Researcher: How can a small helical binder cover a surface where greasy side chains lie among charges of both signs? The target is TsaE, a tRNA threonylcarbamoyladenosine biosynthesis protein from unclassified Elusimicrobiota.

Target sequence: MALGARLGRGLRAGDVVLLYGELGAGKTTFVRGLARGAGFRGRVTSPTFALAHVYRGRRLNVHHLDLYRLTSGDTSELGLDELLGDPRGAVVVEWPQAVPRWPARRVEVRLSHVKNGRRVSVRDARRRVAVKKSGTKNK

Starting binder, 66 residues: SEEEERRRRFDALKKKIARNILIIHEKHGAGSPVYKRVMKQFWELLKTQDPKEAAEVLKFAEKAAA

This is the structural model for those sequences.
């Protein structure tokens, strides 16, 4: 939850967050924290048959996709380019395995069960840390 | 309020479109032009959130799912 909220506070328009983990691994709970961190105060639930929810914050819209229903062996393109181009939105995806390609600049979150709880690992490839001596950092 | 009612109307239409998309997916497959078209329309609706656009997309989706 807290890690999701931190990621949410740092989300910008155009960001893509991919959530990996088995059913019940806490993906929707992570999204709840993330949406709260992005400024949304309403109800967050798994989209399921609705395929997507929009969480309308003052700073940012968060598009919460659930692609589980689309993993039944299809490898065809889902046509997400239009949504990924939303100038005011970030995209958070449950079950990203339904799509063979995602933008290289993304955040990958992996949730798994461990003996006494859950493990959350985050790989953030949206922007590399500046390696030059310039005084400007982008985040 | 008027804005809340508009949002509720959009959300209701979106749910109906999504259910028809699942039917279209099962019937025609993800590689079909009809599925690709309705998915593109669905993603565009999430950006605009316009109930009038959603109603038009629903008409198409219901016809394609029939």
């Amino acid at each position: 939850m807290a890690l999701g909220a931190r990621l949410g506070r740092g989300l910008r328009a155009g960001d893509v967050v991919l959530l990996y983990g088995e059913l019940g691994a806490g993906k929707t709970t992570f999204v709840r924290g993330l949406a709260r961190g992005a400024g949304f105060r309403g109800r967050v639930t798994s989209p399921t048959f609705a395929l997507a929810h929009v969480y309308r914050g003052r700073r940012l819209n968060v598009h919460h996709l659930d692609l589980y229903r689309l993993t039944s062996g299809d490898t065809s393109e889902l046509g997400l380019d239009e949504l990924l181009g939303d100038p005011r939105g970030a995209v958070v995806v449950e079950w990203p395995q339904a799509v063979p390609r995602w933008p290289a600049r993304r955040v990958e979150v992996r949730l798994s069960h461990v003996k006494n709880g859950r493990r959350v690992s985050v790989r953030d490839a949206r922007r590399r840390v500046a390696v030059k001596k310039s005084g400007t950092k982008n985040k | 309020s008027e804005e809340e009612e508009r949002r509720r109307r959009f959300d209701a239409l979106k749910k109906k479109i999504a259910r028809n998309i699942l039917i279209i997916h099962e019937k025609h497959g993800a590689g079909s032009p009809v599925y690709k078209r309705v998915m593109k329309q669905f993603w565009e609706l999430l950006k605009t959130q316009d109930p009038k656009e959603a109603a038009e997309v629903l008409k198409f989706a219901e016809k394609a799912a029939a």

Modeller: It has to bury nonpolar surface without stranding charges away from water. Everything said here about structures and binding is computed rather than measured. Each variant is made from, and compared with, the best design so far, called the reference. Residues belong to the binder unless I say they are the target's.

Researcher: In the binder's second helix, Trp43 lies against target Leu65, Gly79, Leu80 and Leu83 and hydrogen-bonds to the backbone of target Leu78. Leu46 meets target Ala52, Val54 and Leu83. Would W43I+L46K bind more weakly or more strongly?

Modeller: More weakly, by prediction, and no reliable pose emerges. Shrinking one nonpolar side chain and charging another probably spoils the packing, though their effects cannot be separated here.

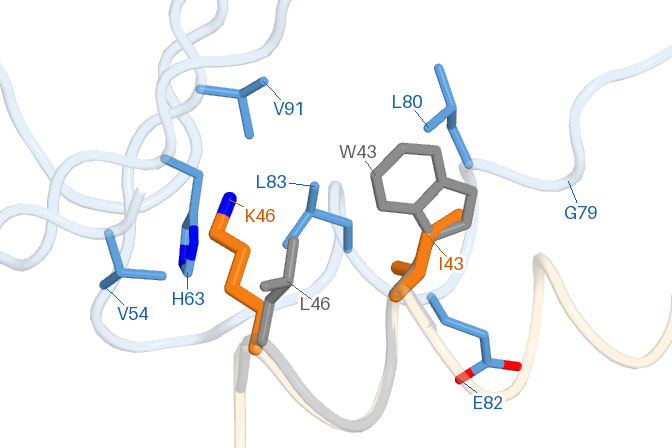
W43I+L46K laid onto the reference pose near target Val54, Leu80 and Leu83, with old side chains gray, new ones orange and target residues blue. Only one of the repeated predictions is pictured each time, with dashes for its possible hydrogen bonds; the text follows the consensus of the predictions, so the two can differ.

Researcher: Arg7, in the first helix, rests against the similarly charged target Arg56. Suppose R7F were present. Would the binder be poorer?

Modeller: No, it is predicted to be far better, and becomes the reference. Phe7 also lies on target Arg56, probably replacing repulsion with the favorable contact of an aromatic ring and a cation.

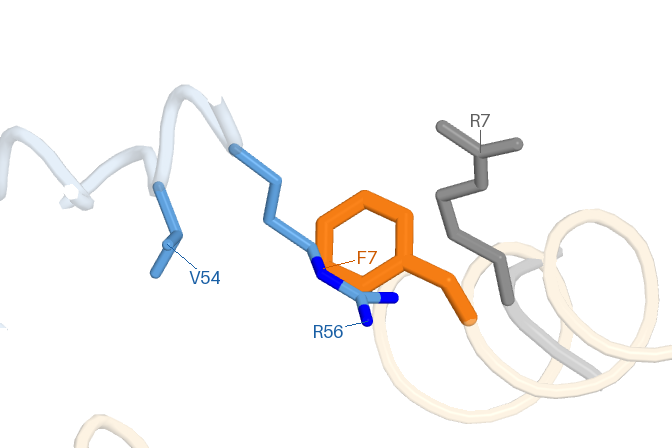
R7F beside target Val54 and Arg56.

Researcher: Glu3 forms a salt bridge with target Arg56, while Glu44 sits near target Glu82. Is E3D+E44R better, worse or a tie?

Modeller: Far better in the predictions, so both replacements carry forward. Asp3 keeps the bridge, and Arg44 only grazes target Glu82. Relief of repulsion between acids is plausible, but neither replacement is tested alone.

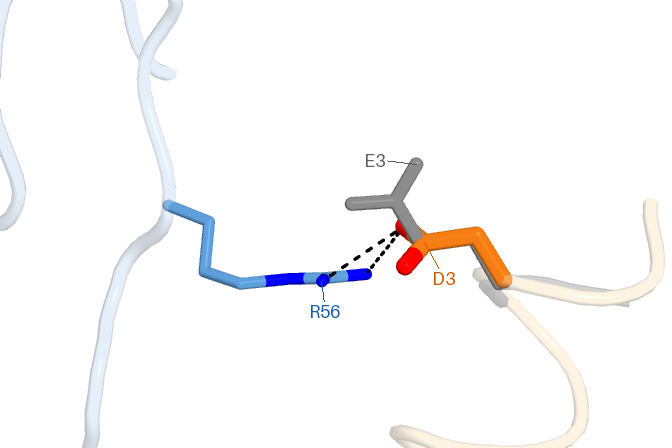
E3D beside target Arg56.

Researcher: W43K replaces the ring lying among the target's leucines. Weaker or stronger?

Modeller: Much weaker, the predictions suggest, with no dependable pose. Lysine presumably cannot fill the tryptophan's space, and its charge is costly to bury.

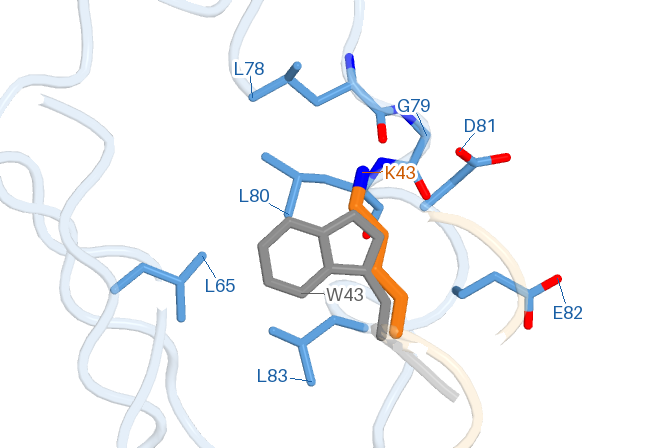
W43K laid onto the reference pose near target Leu65, Leu78, Leu80 and Leu83.

Researcher: Suppose L46F changed the leucine on target Ala52, Val54 and Leu83. Would binding suffer?

Modeller: Yes, it is expected to. Phe46 keeps those partners and adds target His63, but Phe42 loses target Ala52 and Lys47 loses target Leu83. The larger ring seems to displace its neighbors.

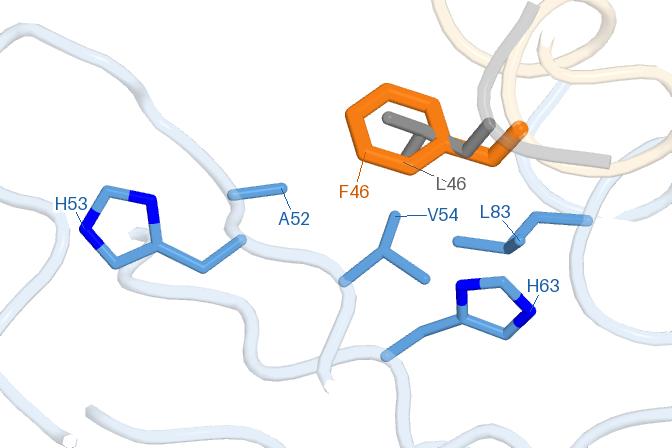
L46F among target Ala52, Val54, His63 and Leu83.

Researcher: Glu4, early in the first helix, just brushes target Arg56. How would you tag E4R: better, worse or tie?

Modeller: A predicted tie, so the reference stays. Arg4 makes no lasting contact, which may be why reversing the charge matters little.

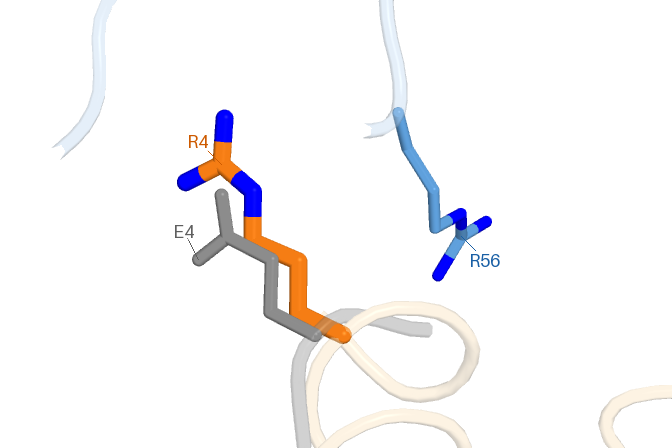
E4R near target Arg56.

Researcher: Phe7 now touches target Val54 and Arg56, and Lys40, in the second helix, leans on target Glu82. Would F7L+K40E weaken or strengthen binding?

Modeller: Weaken it greatly, as modelled. Leu7 retains only target Arg56, Leu46 also loses target Val54, and Glu40 scarcely reaches target Leu78 and Gly79. Lost packing and a new acid near target Glu82 could both contribute.

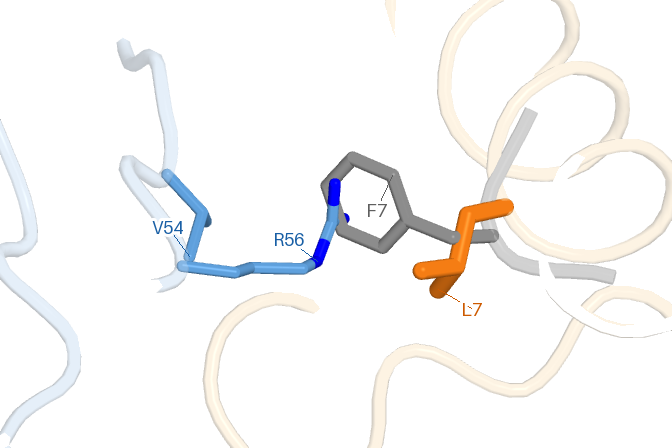
F7L beside target Val54 and Arg56.

Researcher: Suppose F7E put an acid in place of that same ring. A poorer binder?

Modeller: Yes, by prediction. Glu7 touches target Arg56 without forming a salt bridge and misses target Val54. Asp11 and Gln49 gain polar bonds to that arginine, apparently too little to make up for the ring.

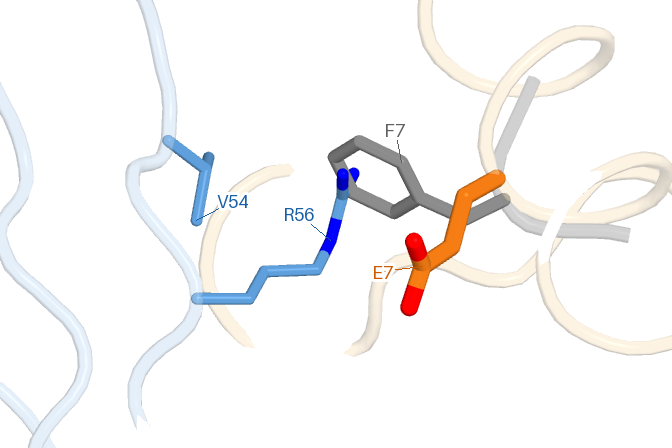
F7E beside target Val54 and Arg56.

Researcher: Leu22, further along the first helix, sits against target Phe49 and Arg69. Is L22A better, worse or level?

Modeller: It is computed to be worse. Ala22 loses target Phe49 and hardly reaches target Arg69, so a methyl group is probably too short to cover these loop residues.

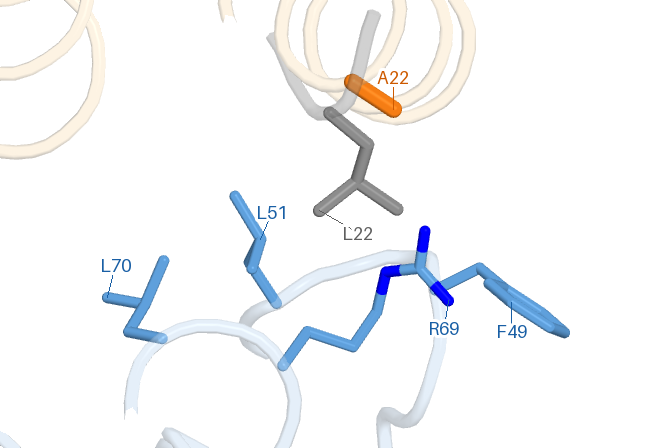
L22A near target Phe49 and Arg69.

Researcher: Tyr35, in the second helix, rests on target Leu78. Would Y35F bind less tightly or more?

Modeller: More tightly, the predictions say, making it the new reference. Phe35 contacts target Leu70 as well as Leu78. Without the hydroxyl, the ring likely settles more easily between the two leucines.

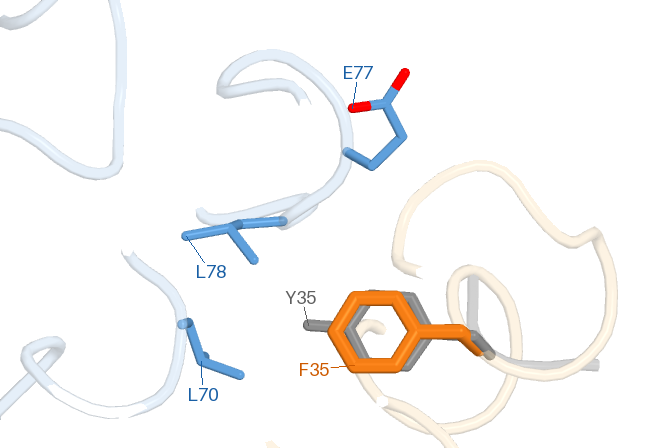
Y35F beside target Leu70 and Leu78.

Researcher: Asp3 pairs with target Arg56, and Leu46 still covers target Ala52, Val54 and Leu83. With D3E+L46R, would the binder be poorer?

Modeller: Yes, far poorer in the predictions, with no trustworthy pose. Glu3 makes the same salt bridge in an earlier design, so I suspect the arginine on nonpolar surface, though the pair does not isolate it.

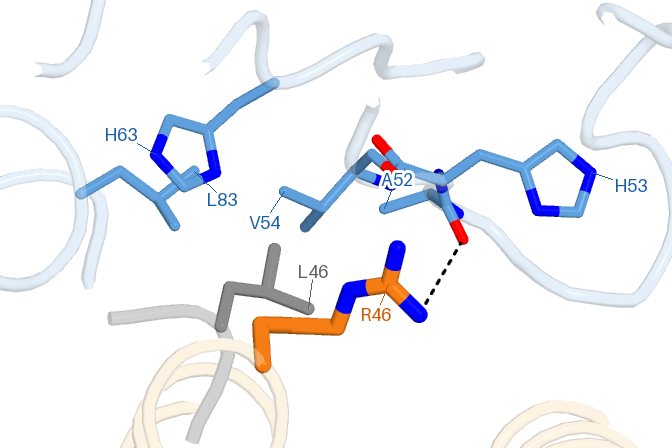
L46R near target Ala52, Val54 and Leu83.

Researcher: F7R restores the starting arginine where the ring meets target Val54 and Arg56. Better, worse or tie?

Modeller: Worse, as computed. Arg7 brings positive charge beside target Arg56, Asp3 loses its salt bridge, and Leu46 loses target Val54. Asp11 gains a bridge to that target arginine, but repulsion and lost packing probably outweigh it.

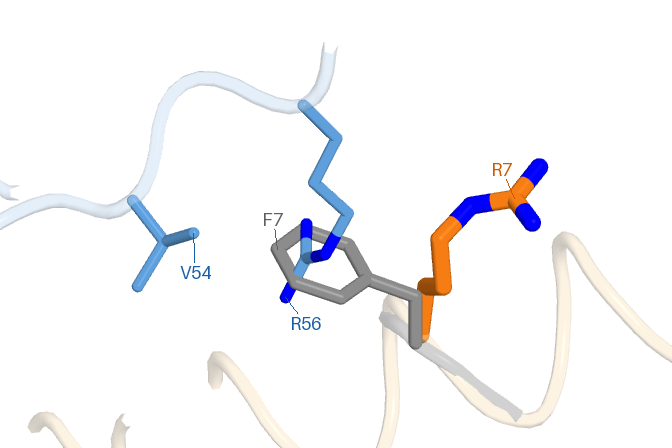
F7R beside target Val54 and Arg56.

Researcher: Lys14, in the first helix, hydrogen-bonds to the backbone of target Ala52. Is K14Y weaker or stronger?

Modeller: Weaker is the prediction. Tyr14 only skims target Ala52, Phe42 loses that residue, and Lys47 loses its salt bridge to target Glu82. A flexible amine probably reaches the backbone better than a rigid phenol does.

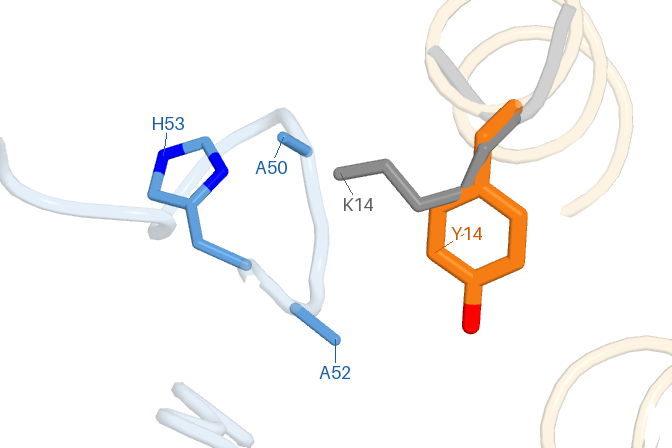
K14Y near target Ala50, Ala52 and His53.

Researcher: Glu4 grazes target Arg56, and Ala30, in the loop between the binder's helices, grazes target Asp74. Would E4K+A30H make a poorer binder?

Modeller: No, it is predicted to be about as good, and the reference stands. Lys4 remains marginal and His30 meets target Ser76, while Leu22 loses target Arg69 and Lys47 its salt bridge. The gain and losses may cancel.

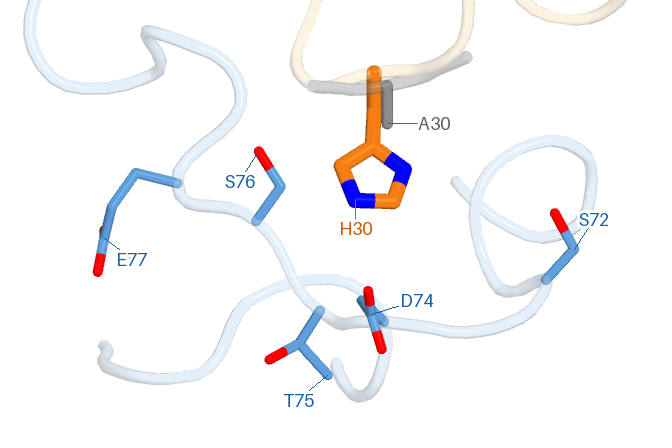
A30H near target Asp74 and Ser76.

Researcher: Asp3 bridges to target Arg56, and in this reference Arg44 bridges to target Glu82. How does D3L+R44P rate: better, worse or tie?

Modeller: Worse, by prediction. Both bridges go: Leu3 has no stable partner, and Pro44 merely touches target Glu82. Proline may also strain the second helix, so either replacement could be responsible.

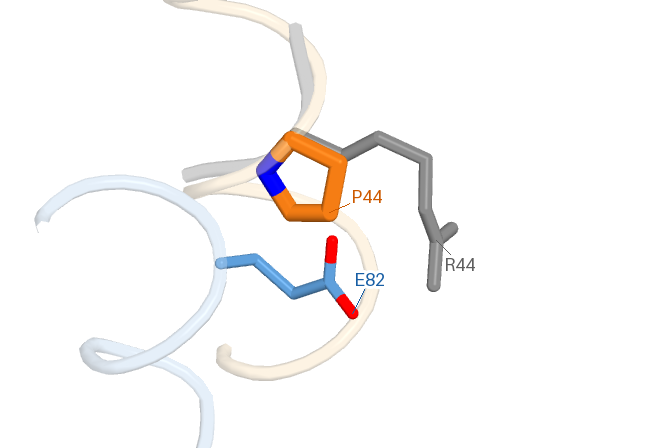
R44P beside target Glu82.

Researcher: Phe42, in the second helix, covers target Leu51 and Ala52, and Arg44 pairs with target Glu82. Would F42W+R44Y be weaker or stronger?

Modeller: Far weaker, as modelled. Trp42 keeps only target Leu51, and Tyr44 touches target Glu82 with no charge to pair. Lys40, Leu46 and Lys47 also lose contacts, suggesting that the replacements together disturb how the helix sits.

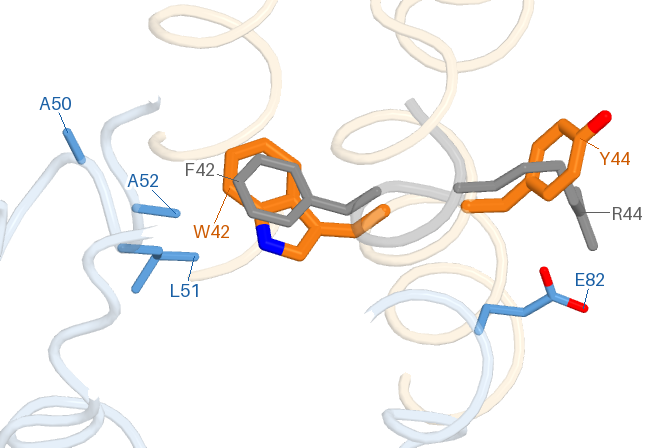
F42W+R44Y near target Leu51, Ala52 and Glu82.

Researcher: Which design ranks best overall?

Modeller: The one carrying E3D+R7F+Y35F+E44R, which has a confidently modelled interface and is predicted to bind far better than the start.

Its sequence: SEDEERFRRFDALKKKIARNILIIHEKHGAGSPVFKRVMKQFWRLLKTQDPKEAAEVLKFAEKAAA

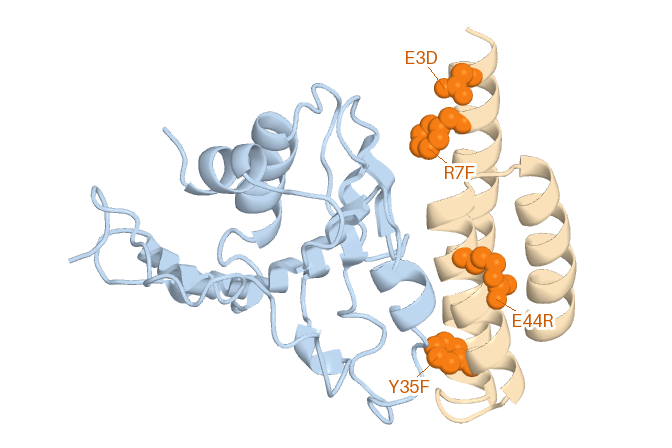
The whole final complex, with the target pale blue, the binder pale orange and side chains that differ from the start as orange spheres.

Researcher: What does this target want from a binder?

Modeller: The predictions favor a closely fitted nonpolar center: Trp43 among target Leu65, Leu80 and Leu83, Leu46 on target Ala52, Val54 and Leu83, and probably Phe42 on target Leu51 and Ala52. Around it, they favor phenylalanine at position 7 against target Val54 and Arg56, phenylalanine at 35 between target Leu70 and Leu78, and leucine's reach at 22 toward target Phe49.

Among polar contacts, they favor Lys14 bonding to the target backbone, an acid at 3 for target Arg56, and basic residues at 40, 44 and 47 around target Glu82, although the case for those charge pairings rests on contacts and combined replacements. Position 4 appears to tolerate either charge.

They argue against charge at 43 or 46, extra bulk at 46 and perhaps 42, proline within the second helix, and like charges facing target Arg56 or Glu82.